Engineer: The binder covers a patch of helices, loops and strands on a bacterial VapC family toxin, from a type II toxin-antitoxin system.

The target sequence is: MNVLLDTHVLLWTLADSRKLSPAAVRVYQNPGNVIYVSAASFWEIGIKISLGKLSLHTANWTGELGKELELNGIRWLPIELAHCALVATLPFHHRDPFDRLLVAQALHEGMALMTADAALAAYEIKVVW

The starting binder is: SEEELEAEAAELAARGGESAQRLYRIMRYSATSERLLRAAVRSLRRIERASPEEAARIVEEYWRLVEEEERQ

Structure prediction before any mutation:
């Protein structure tokens, strides 16, 4: 299946696996699954760093995360106009704009969303955790 | 050492195709033992000289080895 990582899962997979559930680890590892990361997650990381809410301990965090995506065979999901259109019609079960865009992308692309936030299941997406 | 093995695996995955990257992804989360790490490096070396079909089988073999160890 095609699996989109949320931003926290992305960071946890590239730093240390201790925070992933055993089921999430198996889905991530399974060579039959295709793992995606959204451009929206990198935008969220950049915003949080600029606000002082996140530190990645390197100035070249985009280069280092990009290399890790390639090594792990994780595919890039750009933000498309259709994703933006869908987010505009999402009900407000969840108010975080970054999560709402990821949900819209998962819905439009027919992907499962790997997230520890069970509240996102209200959006009728497949949640993996 | 485990650090040297991990560095070799990263180098092999960096120059490898999709199968090498998928095996690296499995190894990243299953290298709780030196045995699995050594098996990963051996498998990555084999993939470098394998056809795409053989490389896919090597990935599946490694995945089954990881599954067996995690059942214990």

Analyst: Most contacts come from the binder's second helix, with some from its fourth. All structures and outcomes here are model predictions, so experiments could show something different. Each mutant alters the binder and is compared with the incumbent, the best design so far.

Engineer: What does Glu18→Pro + Glu60→Lys do?

Analyst: It ranks far worse, with no reliable predicted pose. Proline forfeits Glu18's salt bridge to target Arg75 and may disturb the second helix. Glu60 only grazes target Pro31, but the effects can't be separated.

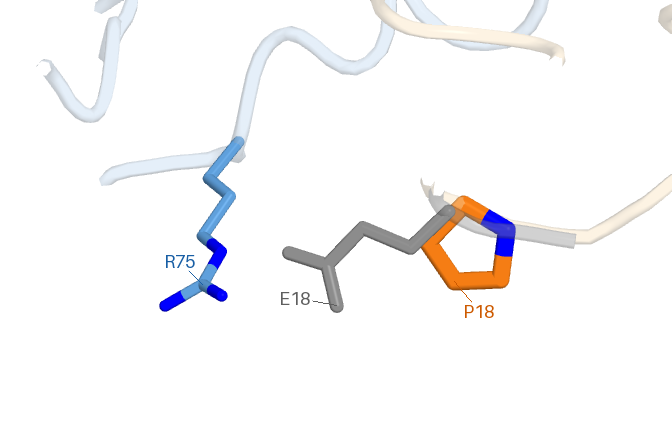
Glu18→Pro overlaid on the earlier pose near target Arg75, with the old side chain gray, the new one orange and target residues blue. In every panel, a dashed line is a polar contact in that particular model; the text counts only contacts that most of the models share.

Engineer: And Arg25→Leu?

Analyst: Far worse, without a dependable pose. Arg25 hydrogen-bonds to the backbone of target Tyr28, Asn33 and Asn72, and lies against target Ile35. Leucine's side chain cannot donate hydrogen bonds, which probably explains the drop.

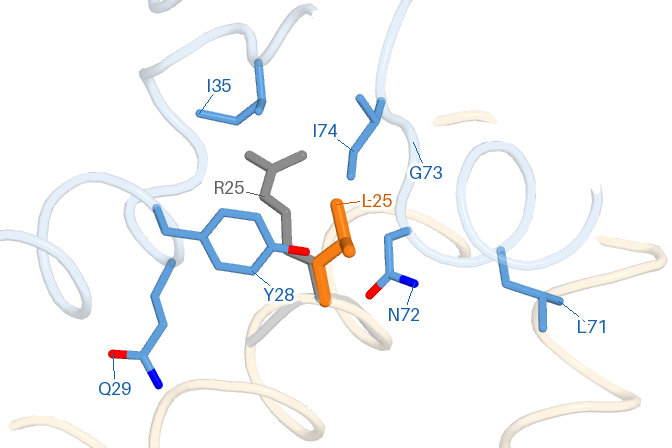
Arg25→Leu overlaid on the earlier pose, by target Tyr28, Ile35 and Asn72.

Engineer: What about Glu18→Gln + Gln21→Asn + Arg25→Leu?

Analyst: This also ranks far worse, and its placement is uncertain. Position 18 loses its charge, and asparagine may fall short of the target Glu70 backbone that Gln21 bonds to. Leu25 alone already suffices for such a drop.

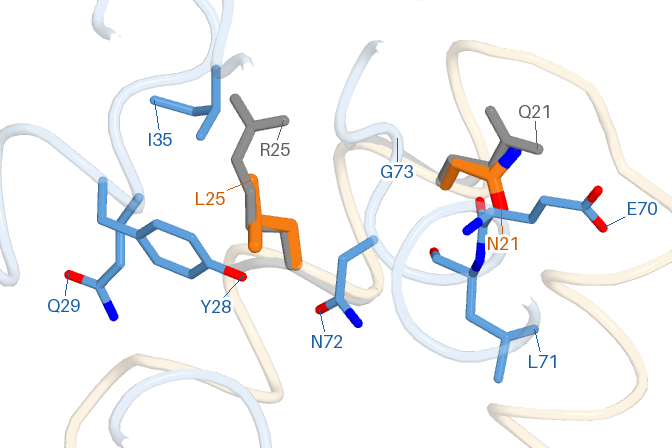
Arg25→Leu + Gln21→Asn overlaid on the earlier pose, near target Tyr28, Glu70 and Asn72.

Engineer: Gln21→Ile + Arg25→Lys + Glu70→Leu?

Analyst: The ranking is far worse, the pose unresolved. Lysine keeps the charge but lacks arginine's broad hydrogen-bonding head, and isoleucine gives up Gln21's bond. Binder Glu70 hardly meets target Gln29. No single cause is isolated.

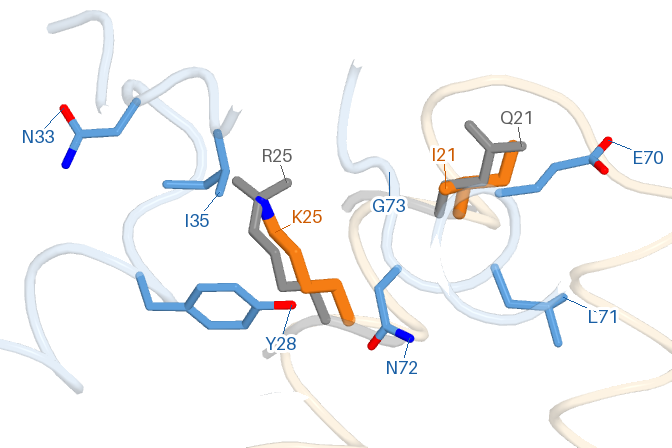
Arg25→Lys + Gln21→Ile beside target Tyr28, Asn33, Glu70 and Asn72.

Engineer: How does Arg25→Asn fare?

Analyst: Far worse, with no settled placement. Asparagine is polar but short, so polarity alone seems insufficient to span the target backbone groups that arginine reaches.

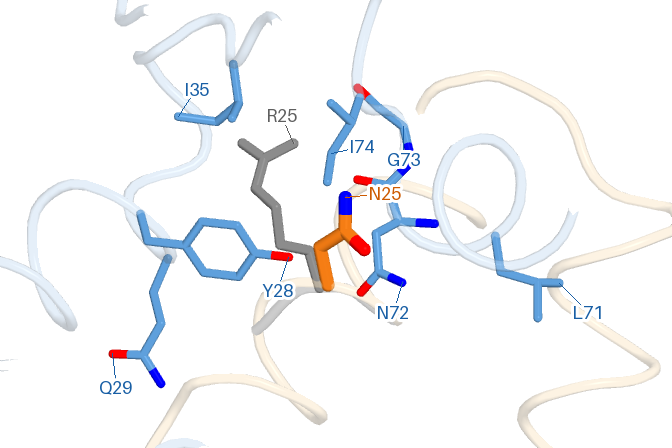
Arg25→Asn overlaid on the earlier pose, by target Tyr28, Ile35 and Asn72.

Engineer: And Ala14→Tyr + Arg25→Gln?

Analyst: That mutant ranks far worse and cannot be placed reliably. Glutamine still lacks arginine's reach and charge, while tyrosine adds bulk where Ala14 just brushes target Leu71. Either could contribute.

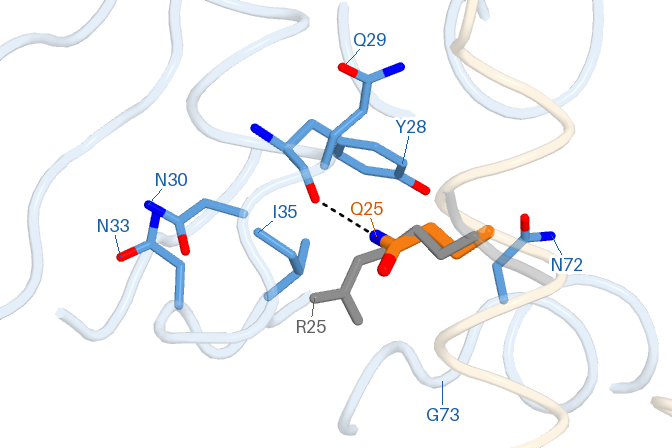
Arg25→Gln among target Tyr28, Asn33, Ile35 and Asn72.

Engineer: What happens with Arg22→Ile + Arg28→Gln?

Analyst: It comes out far worse, its pose unclear. Arg22 bonds to the backbone of target Pro31 and Asn33, which isoleucine's side chain cannot do. Arg28 bonds to target Leu14's backbone and forms a salt bridge with target Glu68, which needs the charge glutamine lacks.

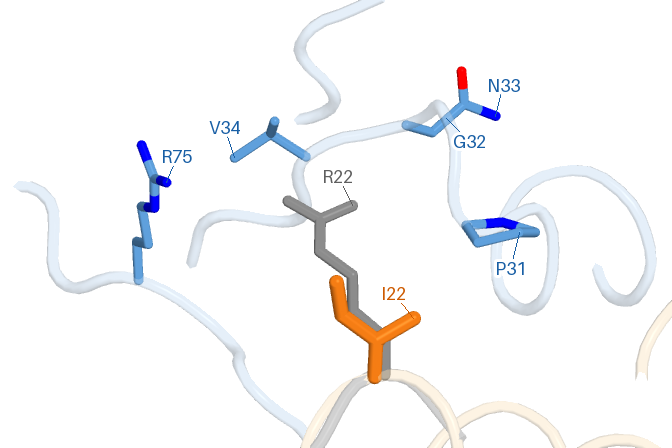
Arg22→Ile overlaid on the earlier pose, near target Pro31, Asn33 and Arg75.

Engineer: Ile26→Thr + Tyr29→Asn + Trp63→Asn?

Analyst: Far worse, with no trustworthy pose. Ile26 and Trp63 rest on target Gln29 and Pro31, and binder Tyr29 lies against target Thr13, Ser17, Val25, Tyr28 and Gln29. Smaller polar side chains probably cover these surfaces poorly.

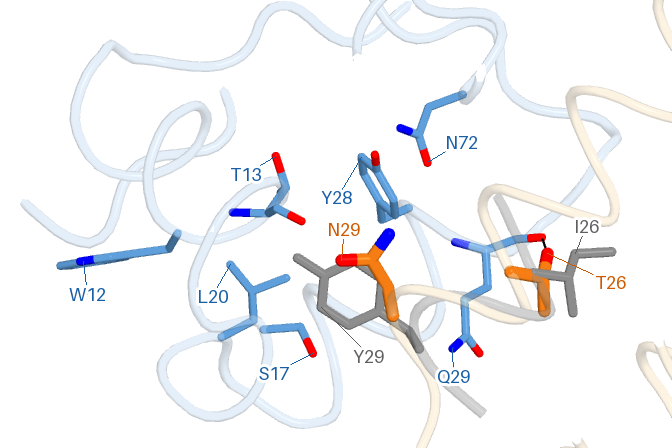
Tyr29→Asn + Ile26→Thr near target Thr13, Tyr28 and Gln29.

Engineer: How about Ala14→Gly + Gln21→Val + Tyr29→His?

Analyst: It ranks far worse and has no clear placement. Glycine may loosen the first helix, valine loses Gln21's hydrogen bond, and histidine may miss Tyr29's bonds to the backbone of target Trp12 and Thr13. Their shares are unknown.

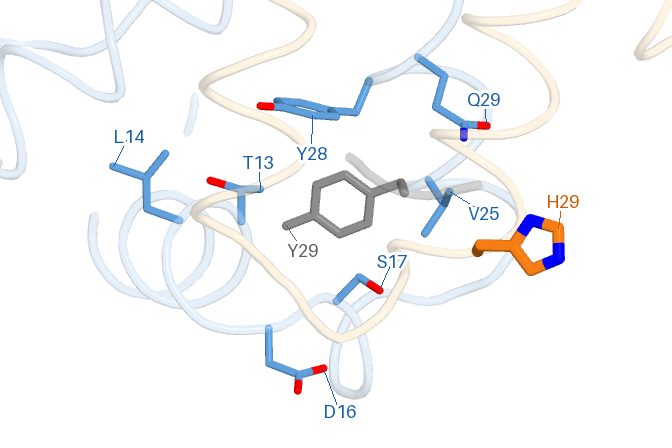
Tyr29→His overlaid on the earlier pose, by target Thr13, Val25 and Tyr28.

Engineer: And Tyr24→Leu?

Analyst: Far worse, and the pose becomes doubtful. Tyr24 lies across target Leu71 and Asn72. Leucine is hydrophobic too, so the ring's size or flatness likely matters.

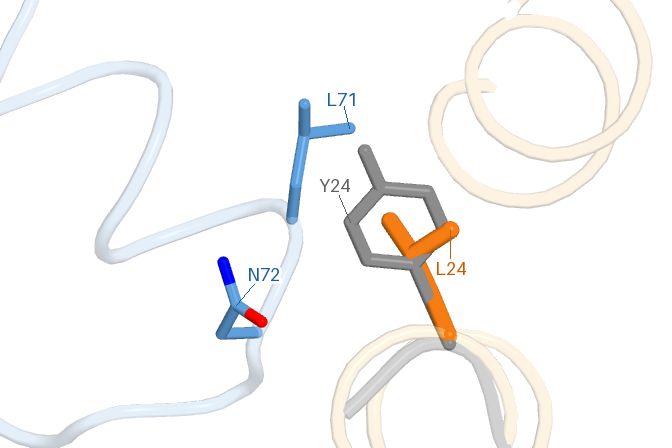
Tyr24→Leu overlaid on the earlier pose, by target Leu71 and Asn72.

Engineer: What of Arg28→Glu + Glu60→Lys?

Analyst: The pair ranks far worse, lacking a reliable pose. A negative charge replaces the salt-bridge partner of target Glu68, so repulsion is plausible, though the peripheral Lys60 may contribute.

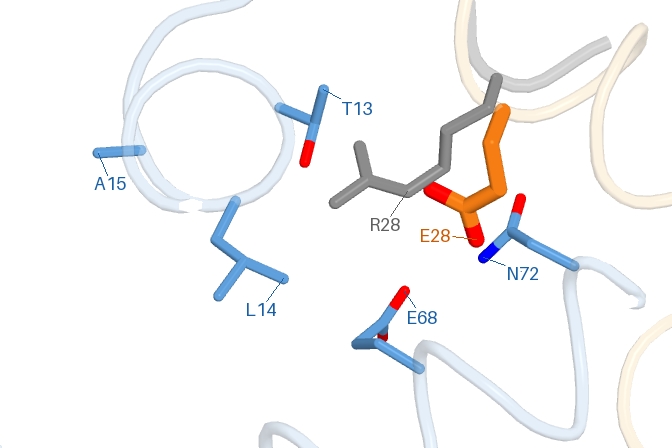
Arg28→Glu near target Leu14, Glu68 and Asn72.

Engineer: Ile26→Leu?

Analyst: It ranks worse, with an uncertain pose. Ile26 sits against target Gln29 and Pro31, and its backbone bonds to that glutamine. Leucine is the same size but branches differently, suggesting that shape matters here.

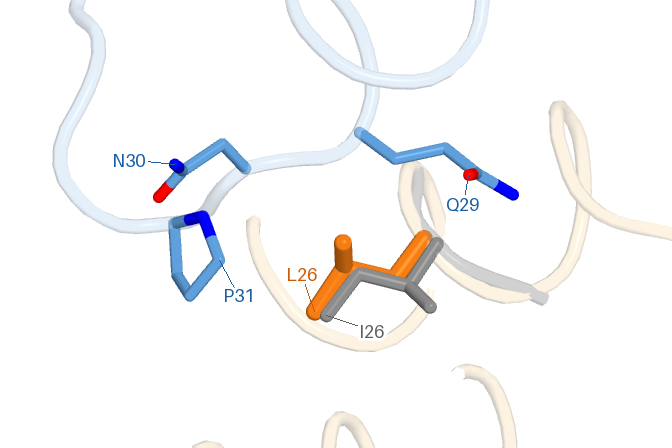
Ile26→Leu overlaid on the earlier pose, by target Gln29, Asn30 and Pro31.

Engineer: And Ala14→Leu + Ser30→Phe?

Analyst: The result is far worse, with no firm placement. Ala14 merely skims target Leu71, as loop residue Ser30 does target Gln29. Such light contacts explain little, though added bulk might crowd the interface.

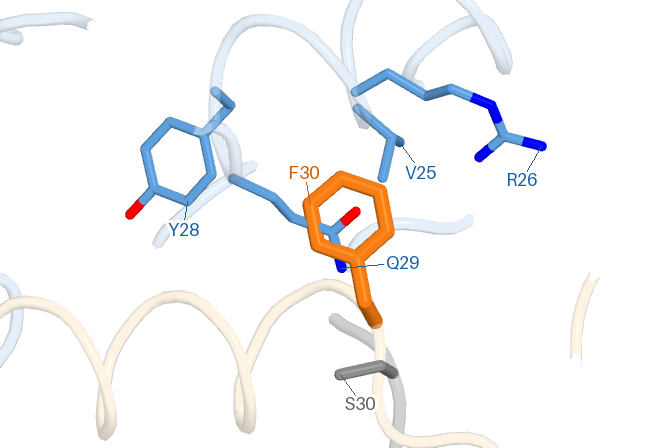
Ser30→Phe overlaid on the earlier pose, near target Val25, Arg26 and Gln29.

Engineer: What does Arg22→Lys + Thr32→Lys do?

Analyst: It ranks better and becomes the incumbent. Lys22 keeps the bond to target Pro31's backbone and now lies against that proline. It gives up the bond to target Asn33, but also the close approach to target Arg75, possibly easing repulsion. Loop position 32 makes no lasting contact either way, though its effect isn't separated.

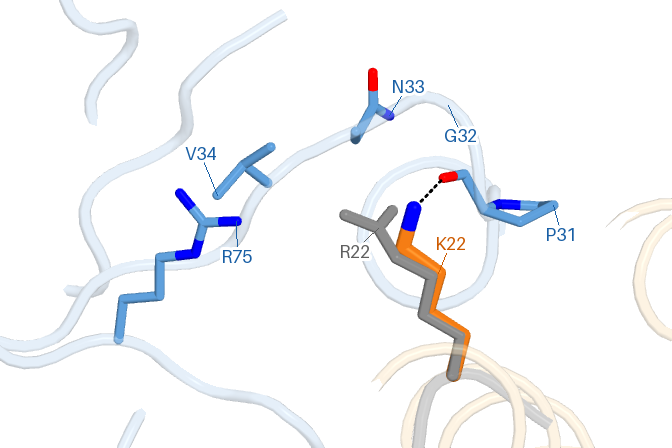
Arg22→Lys near target Pro31, Asn33 and Arg75.

Engineer: Met27→Trp + Ala31→Gly + Trp63→Arg?

Analyst: This ranks better, and all three carry forward. Position 27 still has no stable target contact, Gly31 grazes target Arg18, and Arg63 keeps only target Pro31 from tryptophan's contacts. Binder Arg28 gains packing on target Asn72, and Tyr29 gains bonds to the backbone of target Lys19 and Leu20. Ile26 leaves target Pro31, and Tyr29 leaves target Gln29. The binder may sit differently, but no replacement can be credited alone.

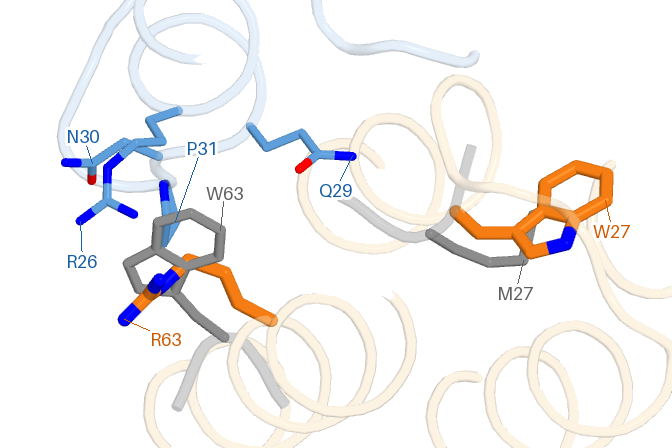
Trp63→Arg + Met27→Trp near target Arg26, Gln29, Asn30 and Pro31.

Engineer: How about Ala14→Phe + Gly31→Glu + Glu67→Asp?

Analyst: Far worse, without a credible pose. Phenylalanine may crowd target Leu71, and glutamate may restrict the loop beside target Arg18. Binder Glu67 has no lasting target contact. The contacts don't single out a cause.

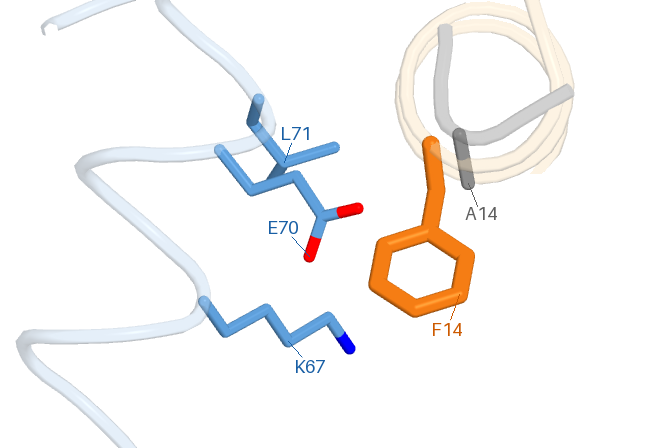
Ala14→Phe near target Lys67, Glu70 and Leu71.

Engineer: And Tyr29→Ile?

Analyst: Isoleucine ranks better and joins the incumbent. Tyrosine's bonds to the backbone of target Ser17, Lys19 and Leu20 disappear, as does binder Ser30's bond to target Arg18. Ile29 nestles among target Thr13, Ser17, Leu20, Val25, Tyr28 and Gln29. Binder Arg25 gains a bond to target Asn30's backbone, and Arg28 now rests on target Leu14. A compact nonpolar fit apparently outweighs the lost bonds.

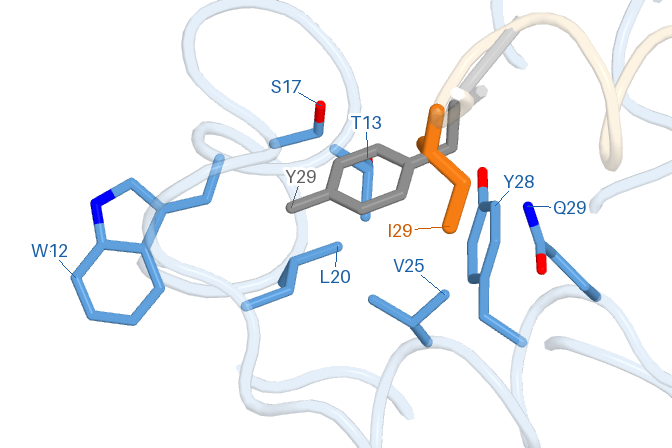
Tyr29→Ile among target Thr13, Leu20, Val25 and Tyr28.

Engineer: Ile26→Gln + Ile29→Leu?

Analyst: That ranks far worse. Both positions keep their partners, and Leu29's backbone adds a bond to target Ser17. Binder Glu18 even regains its salt bridge to target Arg75, and Arg63 settles against target Asn30 and Pro31. These contacts don't explain the drop, though isoleucine's shape may matter at either position.

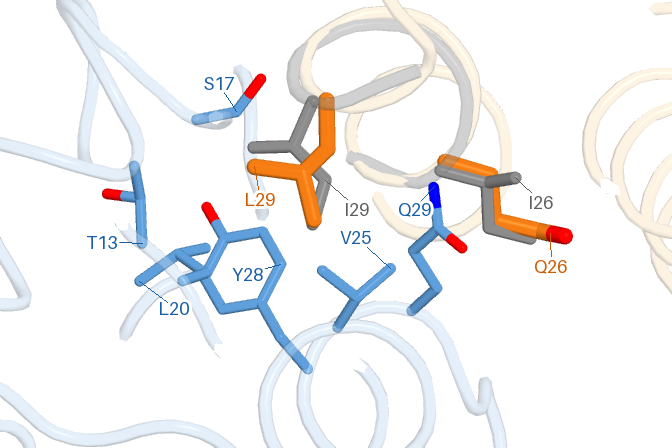
Ile29→Leu + Ile26→Gln near target Leu20, Val25, Tyr28 and Gln29.

Engineer: Which design is best overall?

Analyst: The one with Arg22→Lys + Met27→Trp + Tyr29→Ile + Ala31→Gly + Thr32→Lys + Trp63→Arg. It ranks far better than the start, and its interface is predicted with confidence.

Its sequence is: SEEELEAEAAELAARGGESAQKLYRIWRISGKSERLLRAAVRSLRRIERASPEEAARIVEEYRRLVEEEERQ

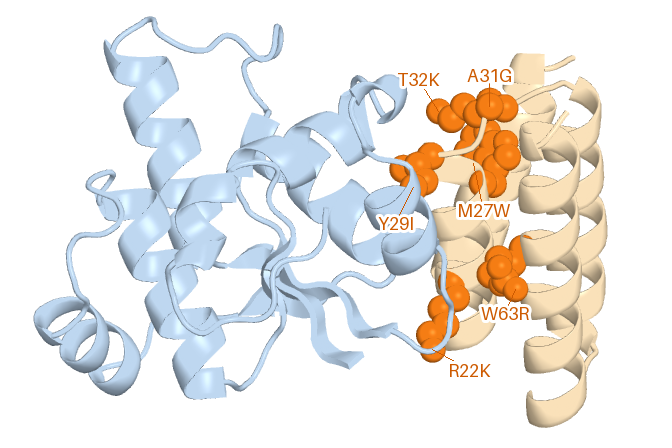
The final complex, with the target pale blue, the binder pale orange and side chains that differ from the start as orange spheres.

Engineer: So what does this target want from a binder?

Analyst: The predictions favor a helix that pairs hydrogen bonds to exposed target backbone with closely fitting side chains. Binder Arg25 reaches the backbone of target Tyr28, Asn30, Asn33 and Asn72, and every mutant replacing it ranks far worse. Single replacements also support Tyr24's ring over target Leu71 and Asn72, Ile26 against target Gln29, and Ile29 among target Leu20, Val25 and Tyr28.

Evidence from combined replacements favors positively charged Arg28 opposite target Glu68, polar Gln21 at target Glu70's backbone, and Lys22 on target Pro31, where binder Val59 also rests.

The predictions discourage shortening Arg25, removing Arg28's positive charge, and assuming leucine can stand in for isoleucine or tyrosine. Bulk at binder position 14 and small polar residues at 29 also look risky, though neither appears alone.